# Mutating a minibinder against RraB

The binder covers an exposed strand edge of the ribonuclease E inhibitor RraB, along with neighbouring helices and loops where acidic side chains border nonpolar patches. All structures and outcomes here are computed, and none comes from a binding experiment.

Target sequence: MAGNADRYTRRVNNDLPNDADGDAIRRLINDGADLARPMRIDFHIAAPNERSAETIAQAATHLGYHARTYKDSDDAWTTQCSTRTLLTYQTVIAIQAELHALAEPHDGYIDGWGSFGNHQAD

Starting binder, 76 residues: SPKYLYGFFMTAEQKFAKMVGYAVDEFTEKSEASSDPKELKKIKDDFVASLEKIEKNYEKNKKREAKGKGTTVVVQ

Computed backbone of the complex, before any changes:
């Protein structure tokens, strides 16, 4: 069971594009992520103020994301949009484009994404 | 138990390139779907406005990077 998941993950690793998103996925794989199992993925949207961040969060919630807002240490605002899904290159590309389009009318923009992975075997 | 890891925030250059790509895609799609000169002018004006915002965001992101203020996602 673990061997099949490890083989799948290594195959994905070999096929990832050489760009920022592919490198990020490779990093997660190298740190023990199992791409055959879902994980929480957090997408970050930069916003110019609290109202914009909250408006973006409401829109993202209507799309099915768990969204929250926070003010970071630079007085900038962020909307964090989380979903639990299988991590694939196409999924992170599609979600980034979707969230950017949702943010753009409110002067927000996609700022990146992250995940804590799922390498806990427990 | 093992510590979990974070992903990444894009660099200013990566965000710039991605946002320009989105702006070009939107301009292309809307322009190809219209033949109304008034609508086409608005589409062009919106595209230029988007590029100006993208430039301002790039300069802001470069300043933040120079100060060592990161966009690295750590622990939630």
């Amino acid at each position: 069971m673990a061997g099949n998941a490890d083989r799948y993950t290594r195959r994905v690793n070999n096929d990832l594009p050489n760009d920022a998103d592919g490198d990020a996925i490779r990093r997660l794989i190298n740190d023990g992520a199992d791409l055959a199992r879902p994980m929480r993925i957090d997408f970050h949207i930069a916003a110019p103020n609290e109202r914009s961040a909250e408006t973006i969060a409401q829109a993202a919630t209507h799309l099915g994301y768990h969204a929250r807002t926070y003010k970071d240490s630079d007085d900038a605002w962020t909307t964090q949009c989380s979903t639990r899904t299988l991590l694939t290159y196409q999924t992170v590309i599609a979600i980034q484009a979707e969230l950017h389009a949702l943010a753009e009318p409110h002067d927000g923009y996609i700022d990146g994404w992250g995940s804590f992975g799922n390498h806990q075997a427990d | 138990s093992p510590k979990y890891l974070y992903g990444f925030f894009m660099t200013a250059e990566q965000k710039f390139a991605k946002m320009v790509g989105y702006a070009v895609d939107e301009f292309t799609e809307k322009s190809e779907a219209s033949s109304d000169p008034k609508e086409l002018k608005k589409i062009k004006d919106d595209f230029v406005a988007s590029l100006e915002k993208i430039e301002k965001n790039y300069e802001k992101n470069k300043k933040r990077e120079a100060k060592g203020k990161g966009t690295t996602v750590v622990v939630q």

The binder's first strand pairs with the target's edge, with backbone hydrogen bonds from F8 to target W113 and from M10, just past the strand, to target D111. On binder helix 1, K15 and K18 form salt bridges with target D111 and D21, while M19 and Y22 rest against target H100. Helix 2 reaches target D72, D107 and Y109. Each candidate is compared with the parent sequence, the best design so far.

## 1. F9→L + Q14→K

According to the structural model, F9→L + Q14→K decreases binding. On the first strand, F9 lies against target H44 and D111, whereas leucine only grazes D111. On helix 1, lysine loosens the contact Q14 makes with target A20. Either loss could be responsible, and neither mutation is kept.

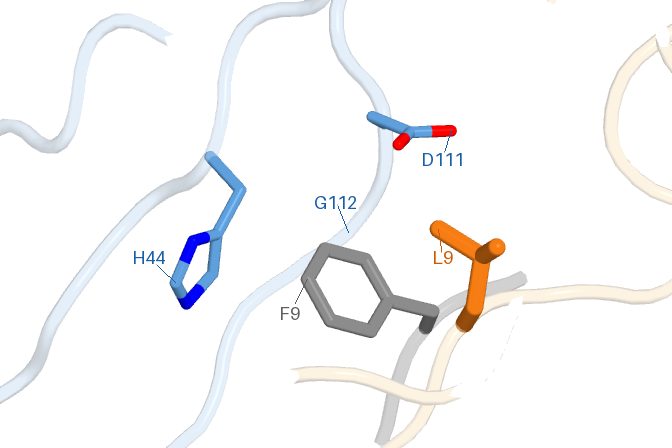
F9→L beside target H44, D111 and G112, with the old side chain gray, the new one orange and target residues blue. These views use one predicted model apiece and draw its polar contacts as dashes; the discussion ignores those that don't recur across predictions.

## 2. G7→E + K18→I

Compared with the parent sequence, G7→E + K18→I produces much looser predicted binding. The model cannot place this binder reliably. Isoleucine cannot keep K18's salt bridge to target D21, and glutamate adds negative charge to a strand facing an acidic surface, so both are plausible causes. The parent sequence stays.

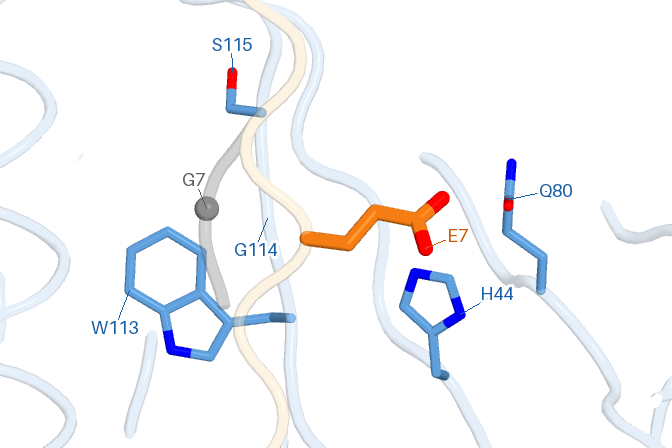
G7→E with target H44, Q80, W113, G114 and S115.

## 3. S1→T + Y6→E + Y22→T

For S1→T + Y6→E + Y22→T, the predicted verdict is a severely impaired binder. No dependable binding arrangement emerges. In the parent sequence, terminal S1 and strand residue Y6 only skim the target, while Y22 sits against target A97 and H100. Losing that ring may matter, as may the added acid. All three mutations are dropped.

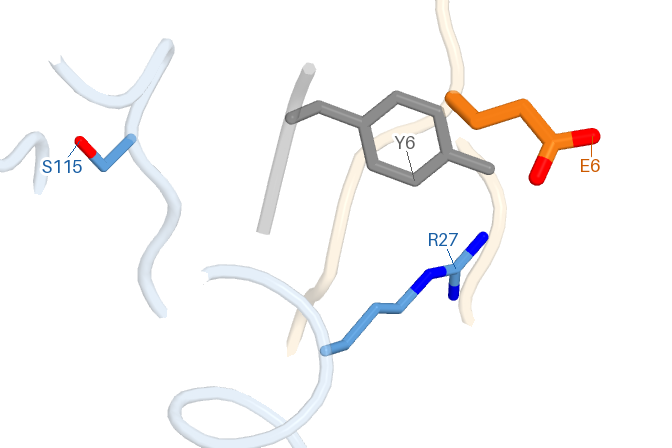
Y6→E near target R27 and S115, with the variant overlaid on the earlier design's pose.

## 4. K53→Y + K69→R

The modelled interaction is essentially unaffected by K53→Y + K69→R. On helix 2, position 53 trades a salt bridge with target D107 for packing there and a hydrogen bond to the target G108 backbone. Loop residue 69, previously without a lasting contact, pairs with target D72 and D111. Gains and losses may cancel, and the parent sequence is retained.

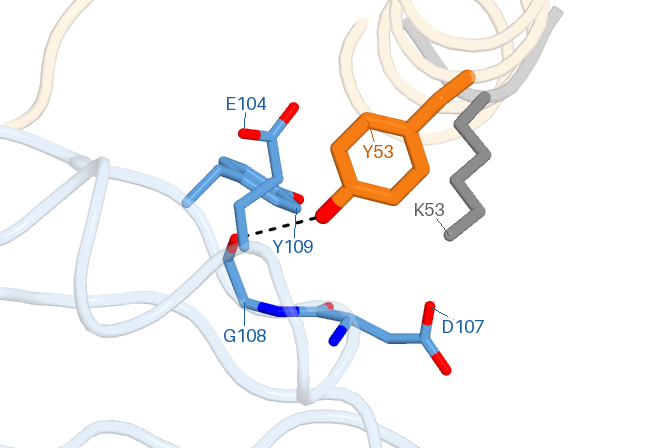
K53→Y beside target E104, D107, G108 and Y109.

## 5. K53→Y + V73→H

The model indicates that K53→Y + V73→H weakens binding. Tyrosine again gives up the salt bridge to target D107, this time bonding to its backbone. H73, on the binder's second strand, gains contact with target Y70 and D72. The lost charge pair may go uncompensated here, although the histidine could carry its own cost. Neither is adopted.

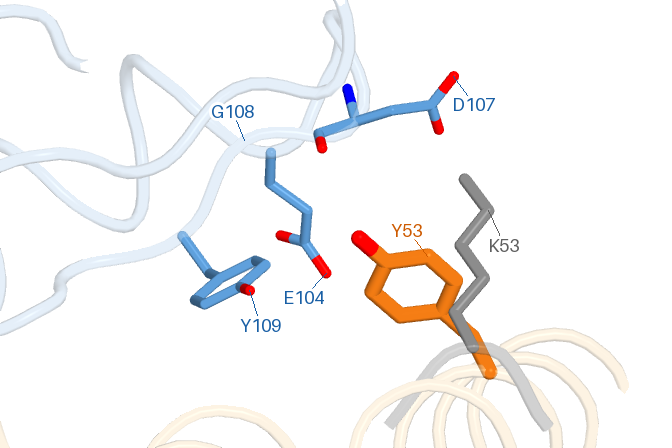
K53→Y in this candidate, with target E104, D107, G108 and Y109.

## 6. K18→H + R64→F

Relative to the parent sequence, K18→H + R64→F gives far looser computed binding. The binder's placement becomes uncertain. Mostly neutral histidine and nonpolar phenylalanine replace helix residues that pair with target D21 and D72, suggesting that at least one of these charges helps to seat the binder. The candidate is set aside.

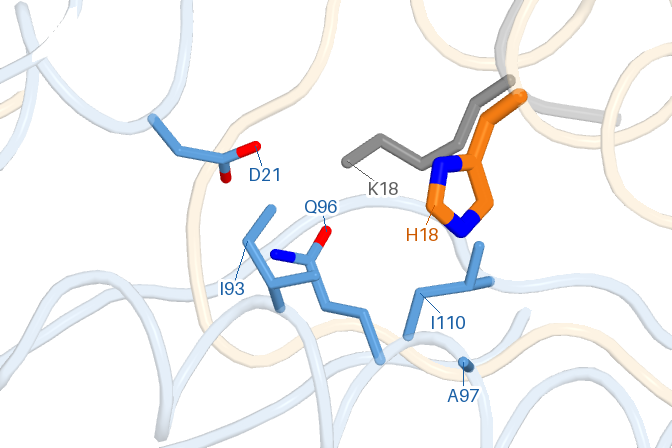
K18→H superimposed on the earlier design's pose, among target D21, I93, Q96, A97 and I110.

## 7. P2→A + Q14→M

The computed verdict on P2→A + Q14→M is an impaired binder. Position 2 has no steady target contact in either form, and methionine meets target A20 as glutamine does. Binder F8 loses its backbone hydrogen bond to target W113, though the contacts at the mutated sites do not explain why. The parent sequence stands.

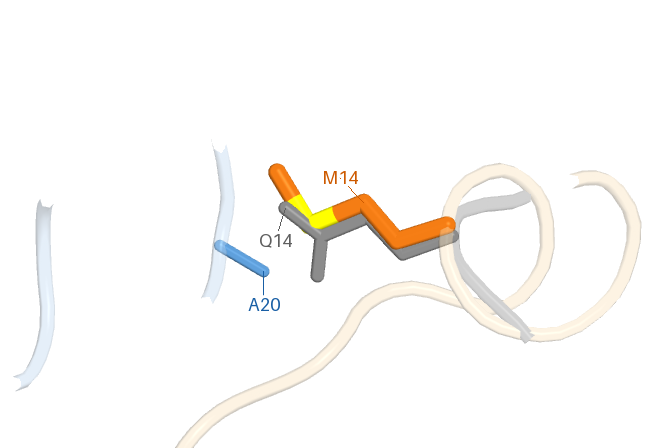
Q14→M next to target A20.

## 8. G7→L + M10→Y

The predicted interaction benefits from G7→L + M10→Y. Y10 keeps methionine's contacts with target I110, D111 and G112, including the backbone bond. It also reaches target A20, D21 and Q96, hydrogen bonding to the last two. L7 only brushes the target, so the likelier contributor is tyrosine, whose ring and hydroxyl suit this partly polar site. Both mutations enter the parent sequence.

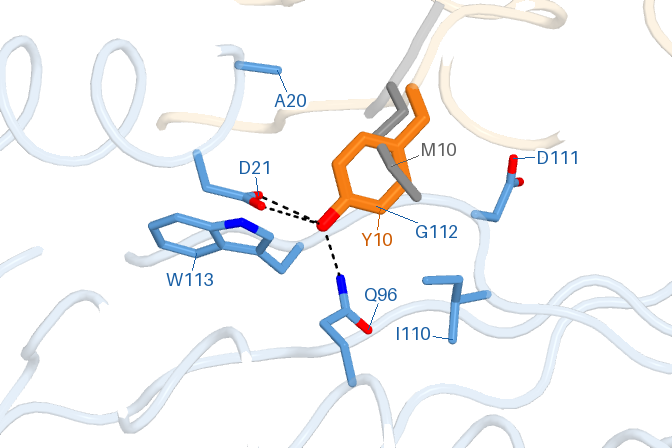
M10→Y among target A20, D21, Q96 and I110 to W113.

## 9. L5→Y + Y6→F

In the structural model, L5→Y + Y6→F increases binding. On the first strand, Y5 retains leucine's contacts with target S115 and F116, adds G114 and hydrogen bonds to D42. F6 gives up contact with target R27 and a hydrogen bond to D31, but keeps its packing against L28 and D31 and its backbone bond to S115. The gains at position 5 plausibly outweigh these losses. Both mutations are carried forward.

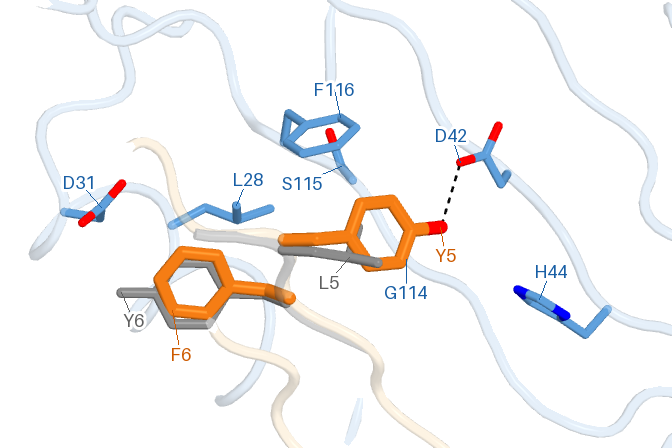
L5→Y + Y6→F with target L28, D31, D42, H44 and G114 to F116.

## 10. Y5→S + Y22→R

Against the parent sequence, Y5→S + Y22→R yields much weaker predicted binding. S5 holds only target F116, losing D42, G114 and S115. R22 keeps target H100 but loses A97 and I110. Stripping aromatic packing from both the strand and helix 1 probably explains the drop, in unknown shares. Both tyrosines stay.

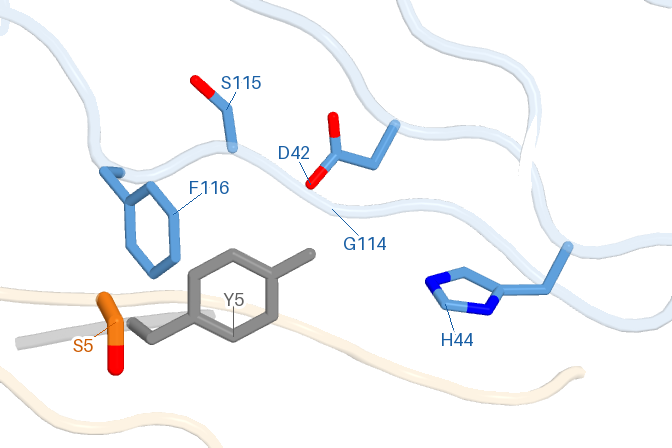
Y5→S beside target D42, H44, G114, S115 and F116.

## 11. N61→F + Q76→R

For N61→F + Q76→R, the modelled verdict is a roughly equivalent binder. On helix 2, phenylalanine still leans on target Y109 but cannot make asparagine's hydrogen bond, which suggests that this bond is dispensable. Terminal residue 76 forms no lasting target contact before or after. The parent sequence is unchanged.

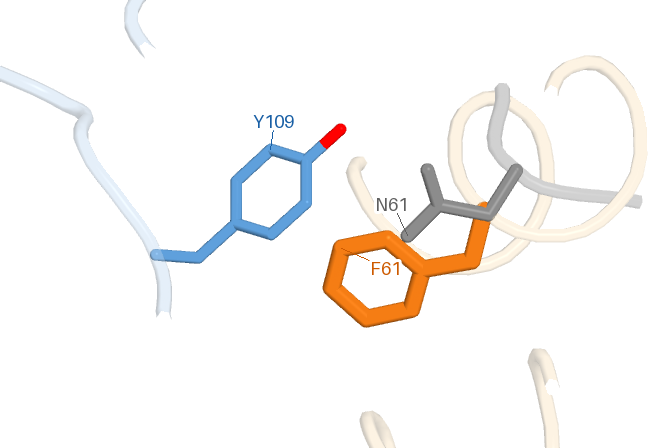
N61→F next to target Y109.

## 12. Y22→T + Q76→K

The computed interaction suffers greatly with Y22→T + Q76→K. Short threonine scarcely reaches target H100, whereas tyrosine spans A97, H100 and I110. Neighbouring binder residues K18 and M19 also lose packing. Since position 76 remains disengaged, the missing ring is the likely cause. Neither mutation is kept.

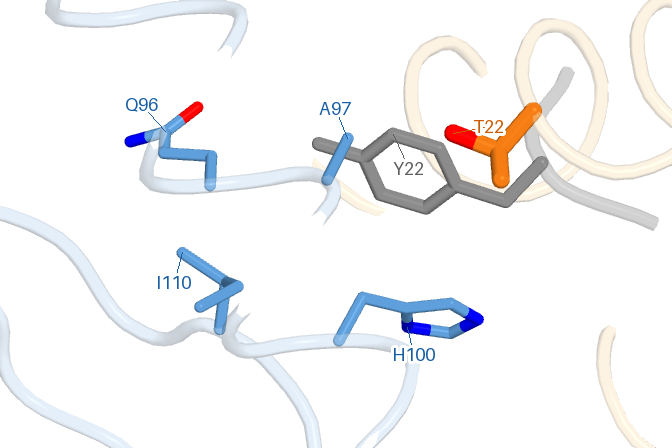
Y22→T with target Q96, A97, H100 and I110.

## 13. Y5→I + F8→W + F9→K

According to the model, Y5→I + F8→W + F9→K sharply decreases binding. The binder sits differently. I5 takes over F6's backbone bond to target S115, and K9 takes over Y10's to target D111, as though the strand has slipped by one residue. W8 leaves the target's A24, R27, L28 and W113 patch for D111. The rearrangement cannot be assigned to one mutation, and all are discarded.

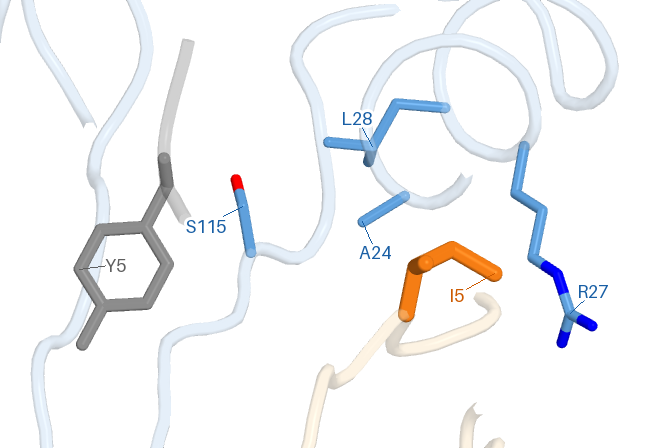
Y5→I near target A24, R27, L28 and S115, with the old binder overlaid on the new pose.

## 14. Y4→H + F9→R + N57→R

Compared with the parent sequence, Y4→H + F9→R + N57→R produces tighter predicted binding. R9 replaces a ring lying against target D111 with salt bridges to D72 and D111. On helix 2, R57 keeps contact with target Y109 and pairs with E104. Loop position 4 remains peripheral. Better charge matching is the probable reason, though neither arginine is tested alone. This candidate becomes the parent sequence.

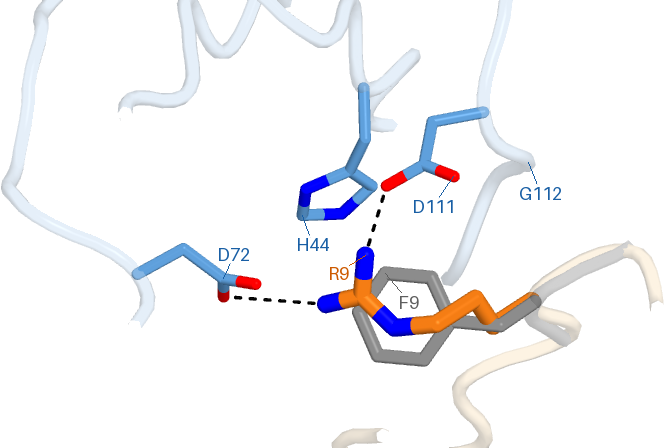
F9→R among target H44, D72, D111 and G112.

## 15. K3→R + R9→A + K69→Y

The predicted verdict on K3→R + R9→A + K69→Y is a comparable binder. A9 loses both salt bridges, and binder Y10 loses its backbone bond. In the binder's loops, R3 keeps target F116 and bonds to the G117 backbone, while Y69 meets target D72, S73 and D74. Binder R64 also pairs with target D72 and D74. These gains may offset the losses, and the parent sequence remains.

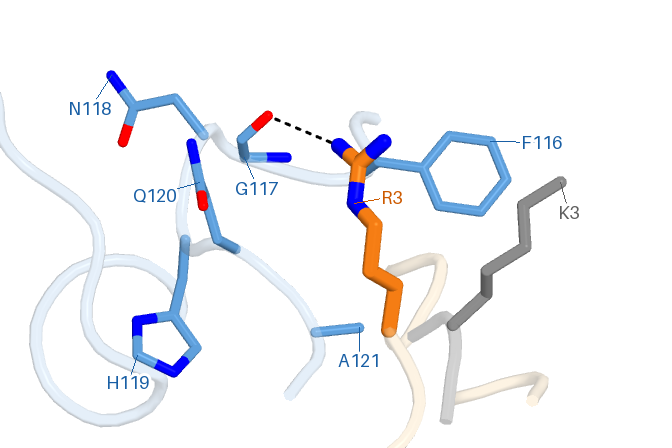
K3→R alongside target F116 to A121.

## 16. F8→V + Y10→N + M19→Y

The predicted interaction strength is largely unaffected by F8→V + Y10→N + M19→Y. The binder shifts, with V8 keeping the backbone bond to target W113, N10 losing nearly all of tyrosine's contacts, and R9 losing its salt bridges. On helix 1, Y19 adds packing and a hydrogen bond to the backbone of target I110. The contacts do not fully explain why so much loss is tolerated. The mutations are not adopted.

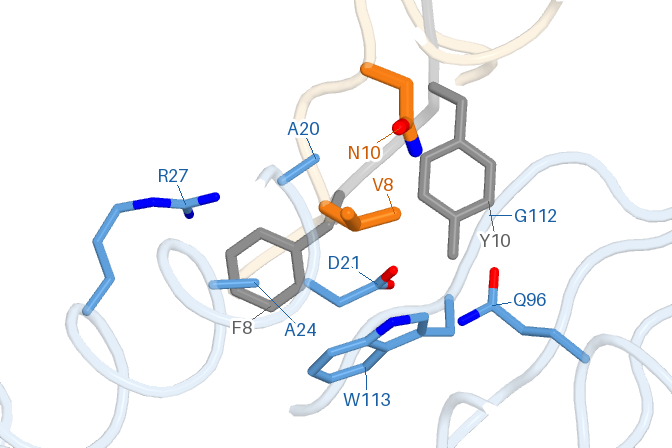
F8→V + Y10→N with target A20, D21, A24, R27, Q96, G112 and W113.

## The best design and what the predictions favor

Candidate 14 is the best overall, with a confidently modelled interface and far better predicted binding than the start. It carries Y4→H + L5→Y + Y6→F + G7→L + F9→R + M10→Y + N57→R.

Final binder: SPKHYFLFRYTAEQKFAKMVGYAVDEFTEKSEASSDPKELKKIKDDFVASLEKIEKRYEKNKKREAKGKGTTVVVQ

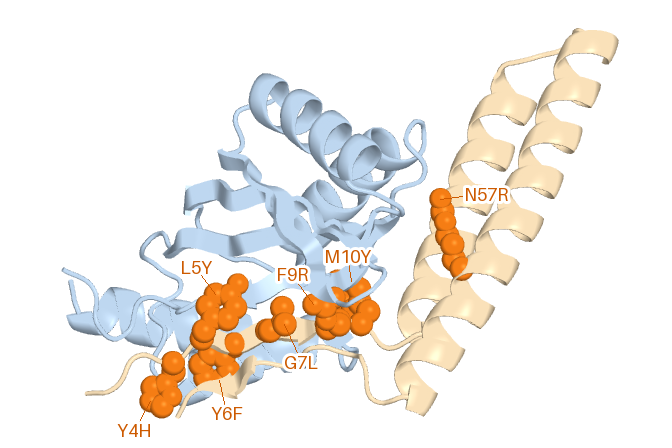
The final complex, with the target pale blue, the binder pale orange and side chains that differ from the start as orange spheres.

The predictions favor a strand held in register by backbone bonds from binder positions 6, 8 and 10 to target S115, W113 and D111. Nonpolar side chains at 6 and 8 cover the target helix around A24 and L28. Tyrosines at 5 and 10 combine packing with hydrogen bonds to target D42, D21 and Q96, although Y10 can be replaced in one combination. Binder position 22 appears to need a large ring against target A97 and H100.

Around this core, the predictions favor positive side chains facing the target's acids: binder R9 and K15 at D111, K18 at D21, K53 and R57 around E104 and D107, and R64 near D75. The changes to avoid, each seen only alongside other mutations, are removing Y5 or Y22, neutralizing K18, replacing Q14, adding acids to the first strand, and altering that strand so that its register slips.